Effects of nanobody edits at the interface with a bacterial HicB-like protein

The nanobody covered a surface of strands and adjoining loops on its target, a bacterial protein containing a HicB-like antitoxin domain. The strands presented aromatic and aliphatic side chains, and a loop beside them carried a run of acidic residues.

Target sequence: MPTRYRYTIEIIPEEDGIGYYAVVPSLPGCFSQGKTIEEAKKNIKEAIALHIKSLKKAGEPIPSESAEAYKTVIEVAA

Starting nanobody sequence: EVQLVESGGGLVRAGGSLRLSCAASLRDPDIGILGMGWFRQDPGKEREFVAAIKMLIDDTSYPDSVKGRFTISKDNARNAVYLQMNNLKPEDTAVYYCAVRTVVLSTRTQYTYWGQGTQVTVSS

The predicted pose of the binder on its target:
């Protein structure tokens, strides 16, 4: 059975108003794009798989995610 | 930092063709290239959008003024884009600027970097 990996991804609208990009905080340099959120999600899954294969071939450790984290938004006047 | 190398401008008669090239170089793995494109500017005027392409998906954009005459393409291995300009008209005369849109992956901060520009002159 293949090893299963779990990573948090972030999908952010591009500033030009067209499409989205996705990043993987635990895998530096791993990112993707998509015209829709679903396309970006599909593409980042493929990018992660390729990134892990590259790490394995190089004999490098495969990062795992830390324990649960909380993410929120704070407004500041300055 | 991101550096841009542009080439391919020049003088051509109306109805002719030119091919512009732009390559982006960067050494920071935390910077992702999201898109590249071309803008043009006549002296005393605002920059006008000409063409853009997304680097990781098949998505191109053109204004009506160049649609069907200009084609943008990419070479991801070189971080490069090319603008094929066909059926050139005198109104296409301008300085053409390459632009690259990036993101700092760790901070999700997006930036645009501009080339130095290349002159395209279309004579009657």
């Amino acid at each position: 059975m293949p090893t299963r990996y779990r990573y948090t991804i972030e999908i952010i609208p591009e500033e030009d108003g067209i499409g989205y990009y996705a990043v993987v905080p635990s895998l530096p340099g791993c990112f993707s794009q998509g015209k829709t959120i679903e396309e970006a999600k599909k593409n980042i899954k493929e990018a992660i798989a390729l990134h892990i294969k590259s790490l394995k071939k190089a004999g490098e450790p495969i990062p795992s995610e830390s324990a649960e984290a909380y993410k929120t938004v704070i407004e500041v006047a300055a | 930092e991101v550096q841009l190398v542009e080439s391919g401008g020049g003088l051509v008669r109306a109805g002719g063709s030119l091919r512009l090239s732009c390559a982006a170089s960067l050494r920071d793995p935390d910077i992702g290239i999201l898109g590249m494109g071309w803008f043009r500017q006549d002296p005393g005027k605002e920059r006008e959008f000409v063409a853009a392409i997304k680097m990781l998906i098949d998505d191109t954009s053109y204004p009506d003024s160049v649609k069907g005459r200009f084609t943008i393409s990419k070479d991801n291995a070189r971080n490069a884009v090319y603008l094929q300009m066909n059926n050139l008209k005198p109104e296409d005369t301008a300085v053409y600027y390459c632009a690259v849109r990036t993101v700092v992956l760790s901070t999700r901060t997006q930036y645009t970097y501009w080339g130095q520009g290349t002159q395209v002159t279309v004579s009657s």

Residues were numbered sequentially along each chain, without an antibody numbering scheme. Initially, the binder's CDR1 lay against target Glu14, Tyr21, Phe31 and Gln33. CDR2 followed the target from Phe31 to Lys35 and reached its acidic loop, Glu14 to Asp16, while CDR3 extended from that loop across target Tyr21 to Glu10 and Gly29. All structures and binding outcomes were computational estimates, and none was measured. Each variant was made from the best design so far, called the reference, and compared with it.

With p.Gly32Asn + p.Leu56Pro + p.Asp59Glu, the modelled interface deteriorated sharply. In the starting binder, Gly32 had grazed target Phe31, Asp59 had rested against target Lys35, and Leu56 had covered target Phe31, Ser32 and Gln33, forming a backbone hydrogen bond to Gln33. The variant could not be placed reliably on the target. Proline lacks an amide hydrogen and restricts the backbone, so it may have disrupted this pairing, although its effect was not isolated.

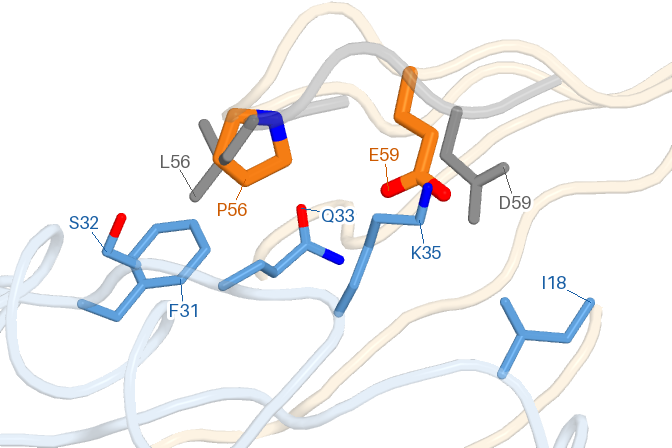
The p.Leu56Pro + p.Asp59Glu edits, with old side chains in gray, new ones in orange, and target Ile18, Phe31, Ser32, Gln33 and Lys35 in blue. Only one of the repeated predictions is pictured each time, with dashes for its possible hydrogen bonds; some don't hold up in repeat predictions, and the text doesn't count them.

The single edit p.Ser61His was predicted to boost binding. Serine at this CDR2 position had scarcely reached target Ile18, whereas histidine packed against it. The larger ring probably covered a hydrophobic loop residue that serine had left partly exposed. This variant became the reference.

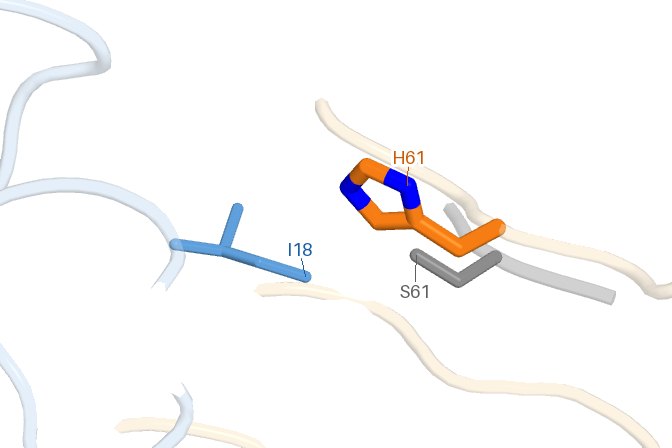
The p.Ser61His edit beside target Ile18.

The edit p.Arg108Ile greatly diminished predicted binding and was not retained. Arg108 in CDR3 had formed a salt bridge with target Glu10, lain against target Ile12 and made a backbone hydrogen bond to target Tyr21. With isoleucine, no dependable binding arrangement emerged. Arginine offers both a hydrocarbon stem and a charged tip, which appeared to suit this mixed patch better than a short, branched, neutral side chain.

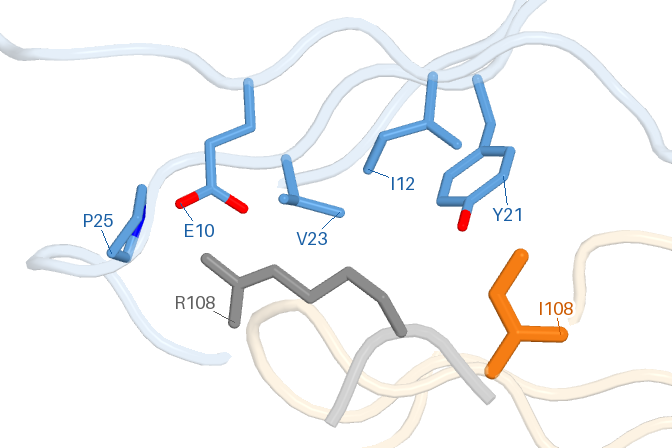
The p.Arg108Ile edit with target Glu10, Ile12, Tyr21, Val23 and Pro25.

The modelled interface improved with p.Tyr111Lys. Neither tyrosine nor lysine at this CDR3 position touched the target consistently, so the contacts did not explain the gain. A longer-range attraction to the acidic target was one possibility. The edit joined p.Ser61His in the reference.

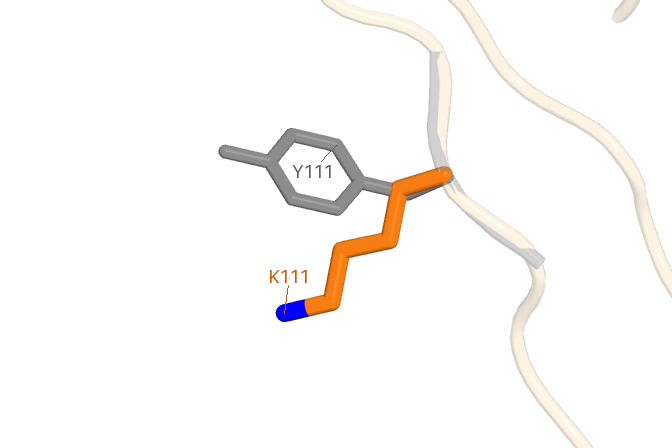
The p.Tyr111Lys edit, with no target residue near enough to be drawn.

Combining p.Asp28Thr + p.Leu56Tyr + p.Arg101Leu was predicted to diminish binding. Arg101 in CDR3 had contacted target Glu15 and formed a salt bridge with target Asp16, whereas leucine only brushed the acidic loop. Binder Tyr56 kept the contacts with target Phe31 and Gln33, including the backbone hydrogen bond, but not that with Ser32. Position 28 in CDR1 had no lasting contact in either form. Nearby, binder Ile57 and Asp58 gained contacts with target Lys35. The looser hold on the acidic loop may have outweighed those gains, but no single edit could be blamed, and the reference stayed as it was.

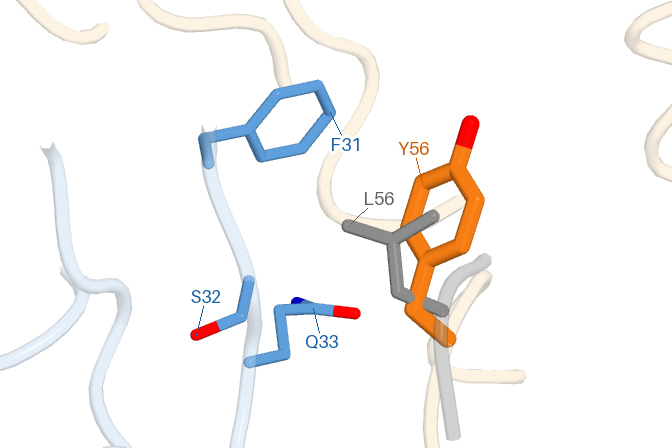
The p.Leu56Tyr edit with target Phe31, Ser32 and Gln33.

After p.Leu105Glu, the modelled interface deteriorated. Leu105 in CDR3 had rested on target Gly29 and Phe31. Glutamate still touched Phe31 and formed a hydrogen bond to the Gly29 backbone, while binder Lys54 gained a contact with target Gln33. These additions probably did not repay the cost of drawing a charged group out of water beside an aromatic ring. Leucine was kept.

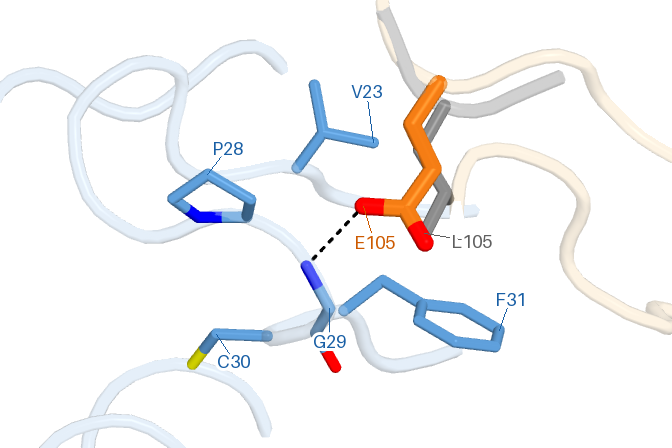
The p.Leu105Glu edit among target Val23, Pro28, Gly29, Cys30 and Phe31.

Predicted binding was essentially unchanged by p.Gly32Lys. Lysine at this CDR1 position lay against target Phe31, which glycine had hardly touched, but binder Leu34 lost its own contact with that ring. Binder Arg101 also switched its salt bridge from target Asp16 to Glu15. The variant seemed to trade contacts for others of similar value and did not replace the reference.

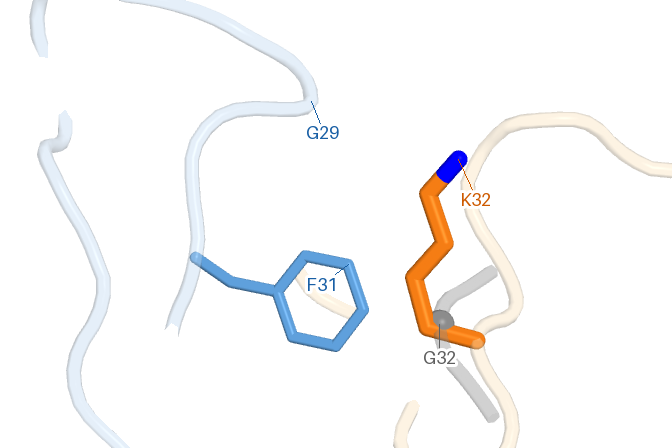
The p.Gly32Lys edit near target Gly29 and Phe31.

The variant p.Gly32Lys + p.Arg101Leu + p.Val104Ile left the modelled interface about level with the reference and was not adopted. Binder Lys32 again took over from Leu34 on target Phe31. Binder Leu101 touched target Asp16 without a salt bridge, and binder Lys54 lost its packing against target Glu14. Position 104 in CDR3 made no persistent contact as valine or isoleucine. The result suggested that the charge at binder position 101 was dispensable, at least in this combination.

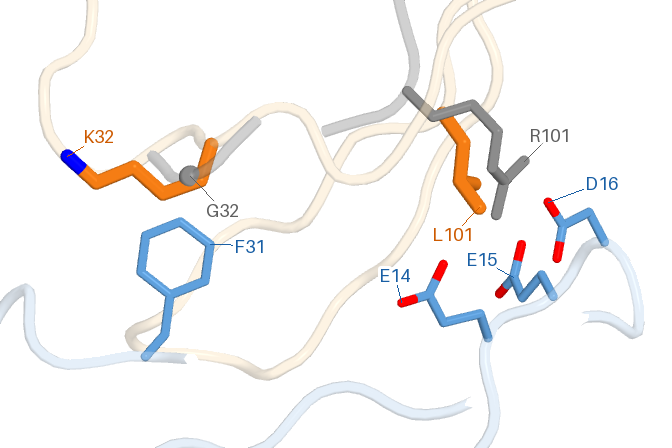
The p.Gly32Lys + p.Arg101Leu edits with target Glu14, Glu15, Asp16 and Phe31.

Combining p.Gly32Lys + p.Leu56Tyr + p.Arg101Leu was predicted to boost binding, and all three edits entered the reference. Binder Lys32 and Tyr56 both lay against target Phe31, Tyr56 preserved the packing and backbone hydrogen bond with target Gln33, and binder Leu101 touched target Asp16. In CDR2, Lys54 gained a contact with target Gln33 and Ile57 with target Lys35, while Met55 lost its backbone hydrogen bond to Gln33. Binder Leu34 no longer packed against target Phe31 or Gln33.

An aromatic partner for target Phe31 was a plausible contributor. However, p.Leu56Tyr + p.Arg101Leu had diminished predicted binding when accompanied by p.Asp28Thr instead of p.Gly32Lys. Either Lys32 helped in this setting or Thr28 carried a cost, or both, so the gain could be assigned only to the combination.

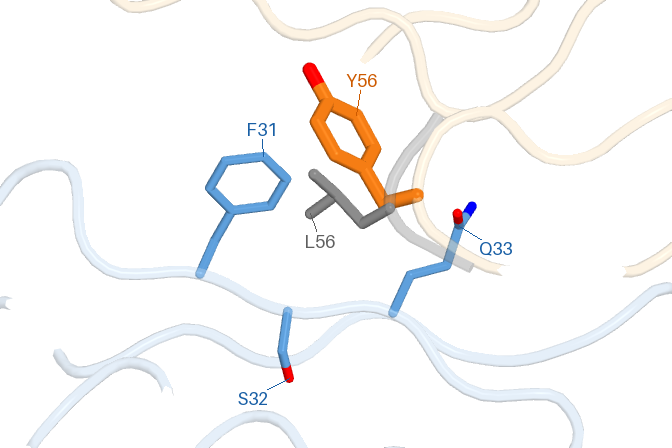
The p.Leu56Tyr edit alongside target Phe31, Ser32 and Gln33.

A large deterioration of the modelled interface followed p.Ile57Lys, which was discarded. Ile57 in CDR2 had stretched across target Gln33, Gly34 and Lys35, and the variant had no convincing placement on the target. The compact hydrophobic side chain probably fitted closely over the surface left open by glycine. Lysine may have fitted less well while also bringing a positive charge near target Lys35.

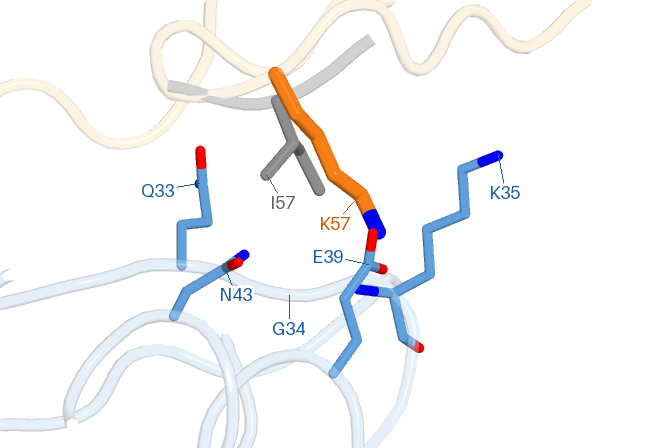
The p.Ile57Lys edit laid onto the reference pose, with target Gln33, Gly34, Lys35, Glu39 and Asn43.

The edit p.Lys54Tyr was predicted to diminish binding severely. Lys54 in CDR2 had formed salt bridges with target Glu14 and Asp16, donated a hydrogen bond to the backbone of target Ile18, and packed against Ile18 and Gln33. The position of the tyrosine variant on the target was uncertain. A bulky neutral ring presumably could not replace a small ammonium group among these oxygen atoms, and lysine was retained.

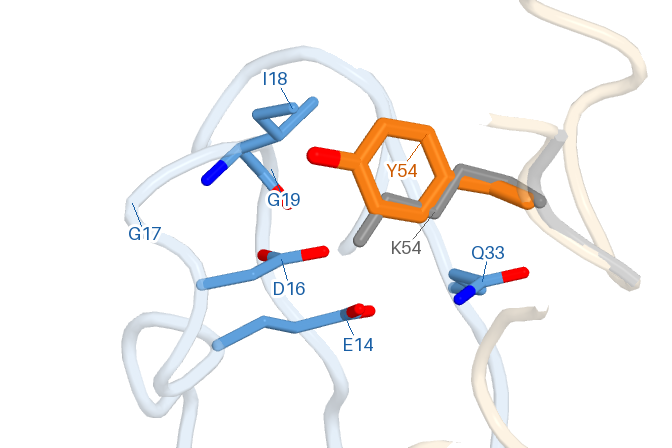
The p.Lys54Tyr edit laid onto the reference pose, with target Glu14, Asp16, Ile18 and Gln33 among the residues drawn.

With p.Lys32Val, the modelled interface held steady. Valine contacted target Phe31 as lysine had, which suggested that this contact relied on side-chain carbon atoms more than on charge. The reference kept Lys32.

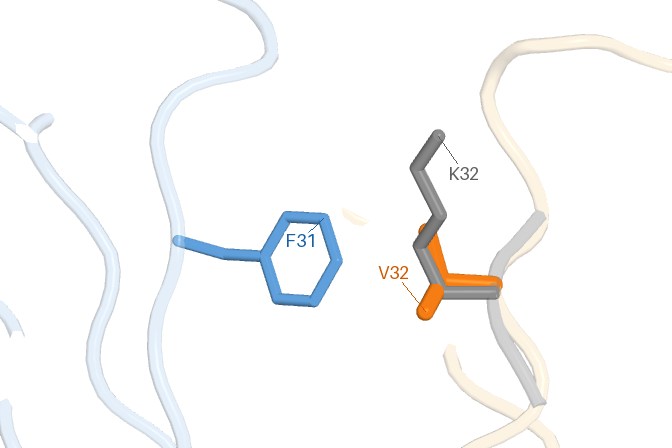
The p.Lys32Val edit beside target Phe31.

Predicted binding diminished greatly with p.Ile57Gln + p.His61Val + p.Arg108Leu, and the set was dropped. Binder Gln57 gained a hydrogen bond to Asn43 in a target helix but lost contact with target Lys35. Binder Val61 still touched target Ile18. Binder Leu108 rested on target Ile12 and Val23 but could not form the salt bridge with Glu10. The whole nanobody shifted, separating its Lys32 from target Phe31 and its Leu105 from target Gly29. Although the edits were not separated, the result agreed with the earlier losses at binder positions 57 and 108.

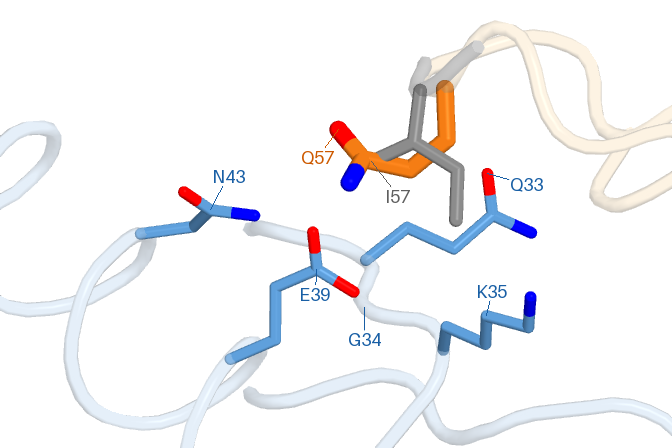
The p.Ile57Gln edit with target Gln33, Gly34, Lys35, Glu39 and Asn43.

In the variant p.Tyr56Arg + p.Leu101Gly + p.Val103Ala, the modelled interface deteriorated substantially. Binder Arg56 kept tyrosine's contacts with target Phe31 and Gln33, and Ala103 in CDR3 still touched target Tyr21, but binder Gly101 lost contact with target Asp16. Elsewhere, binder Leu34 replaced Lys54 in packing against target Gln33, and binder Leu105 reached target Val23. These modest changes did not fully explain so large a loss. Thinner packing and a more flexible CDR3 were possible causes, as was removal of the aromatic ring. None of the edits was kept.

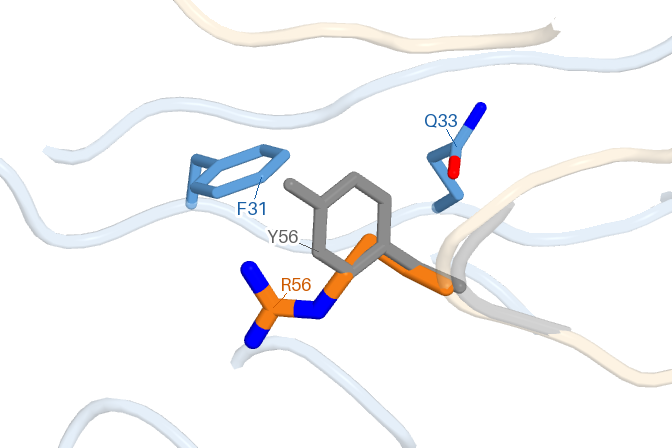
The p.Tyr56Arg edit with target Phe31 and Gln33.

Together, p.Leu34Glu + p.Asp59Gln + p.Leu105Ser were predicted to diminish binding sharply and were not carried forward. Leu34 in CDR1 had lain against target Glu14 and Tyr21, with a backbone hydrogen bond to Gln33. Binder Asp59 had contacted target Lys35, and binder Leu105 had covered target Gly29 and Phe31. No reliable complex was obtained for the variant. Making both leucines polar probably removed hydrophobic cover from the target's aromatic residues, and binder Glu34 may have repelled target Glu14, but the individual effects were unresolved.

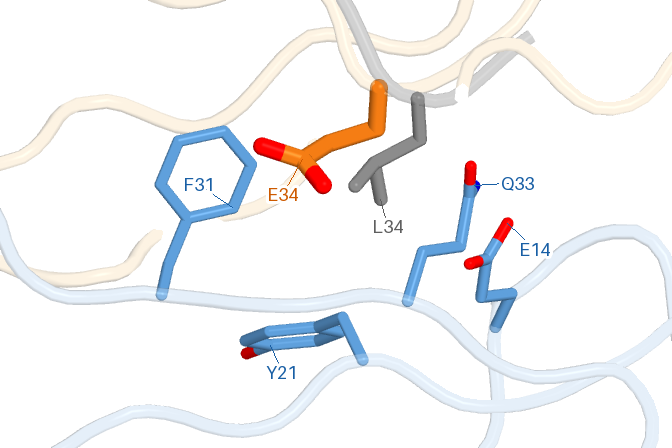
The p.Leu34Glu edit laid onto the reference pose, with target Glu14, Tyr21, Phe31 and Gln33.

The edit p.Met55Ser made no appreciable difference to predicted binding. Both methionine and serine at this CDR2 position only skimmed target Gln33, so shortening the side chain apparently removed little of value. Methionine remained in the reference.

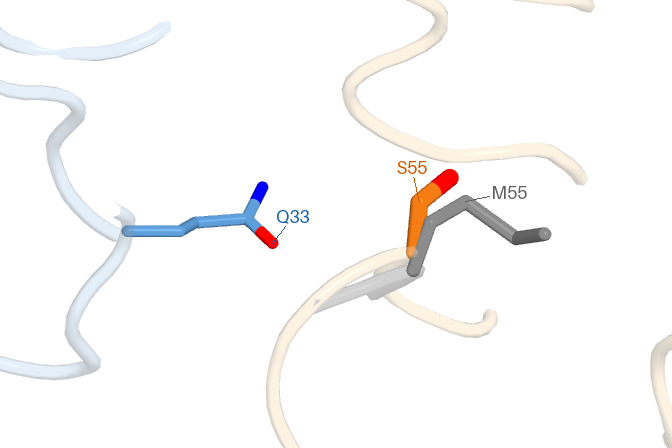
The p.Met55Ser edit near target Gln33.

After p.Met55Leu, the modelled interface was about the same, and the reference was retained. Leucine also made only marginal contact with target Gln33. Binder position 55 thus appeared to tolerate both small polar and larger hydrophobic side chains.

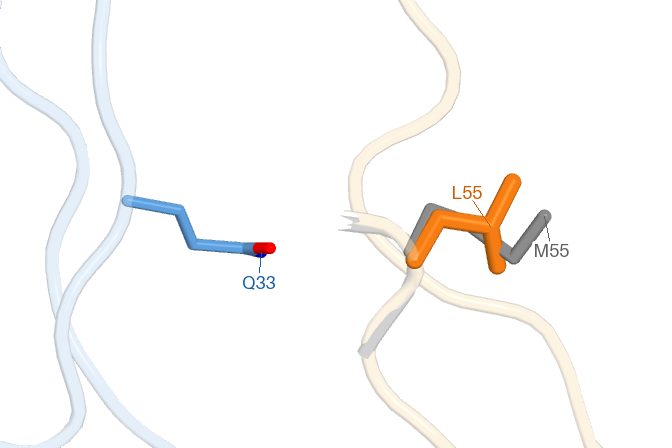
The p.Met55Leu edit near target Gln33.

The edit p.Tyr56Ala was predicted to diminish binding and was not adopted. Alanine kept the backbone hydrogen bond and packing with target Gln33 but no longer reached target Phe31. Binder Leu34 again replaced Lys54 in packing against Gln33. This isolated edit suggested that the tyrosine side chain contributed beyond its backbone bond, probably by covering Phe31, although it did not establish an advantage over the original leucine.

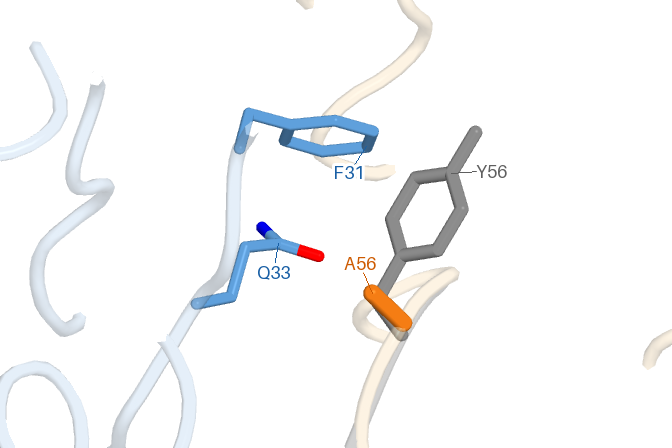
The p.Tyr56Ala edit with target Phe31 and Gln33.

The best design overall carried p.Gly32Lys + p.Leu56Tyr + p.Ser61His + p.Arg101Leu + p.Tyr111Lys. Its modelled interface was greatly improved over that of the starting nanobody and was predicted with confidence.

Final nanobody sequence: EVQLVESGGGLVRAGGSLRLSCAASLRDPDIKILGMGWFRQDPGKEREFVAAIKMYIDDTHYPDSVKGRFTISKDNARNAVYLQMNNLKPEDTAVYYCAVLTVVLSTRTQKTYWGQGTQVTVSS

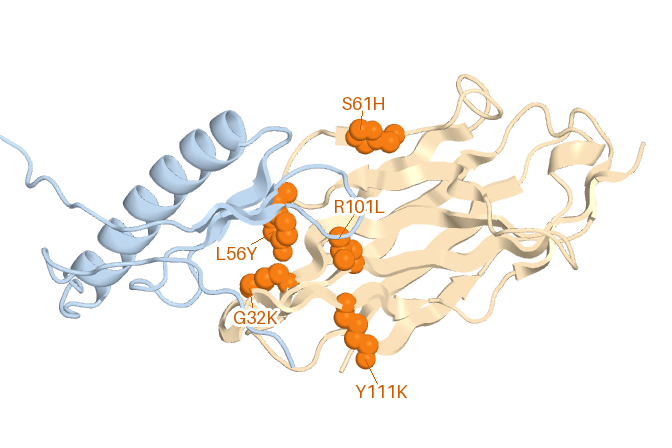
The whole final complex, with the target in pale blue, the binder in pale orange and side chains that differ from the start as orange spheres.

Overall, the predictions favored a binder that paired positive charges with the target's acidic residues and covered its strands with hydrophobic side chains. Binder Lys54, facing target Glu14 and Asp16, and binder Arg108, facing target Glu10, appeared to be the charged anchors. Packing was best served by Ile57 over target Gln33 to Lys35, by Leu105 and a large residue such as Tyr56 against target Phe31, and by His61 against target Ile18. Binder Lys111 was favored without a steady contact. Binder Leu34, Val103 and Gln110 all met target Tyr21, although the first two were edited only in combinations and the third never was. Binder positions 32 and 55 allowed some variety. The predictions argued against neutral replacements for either anchor, lysine at binder position 57, glutamate at 105 and alanine at 56. Less directly, they disfavored proline at 56, an acidic residue at 34, and shrinking 101 and 103 together.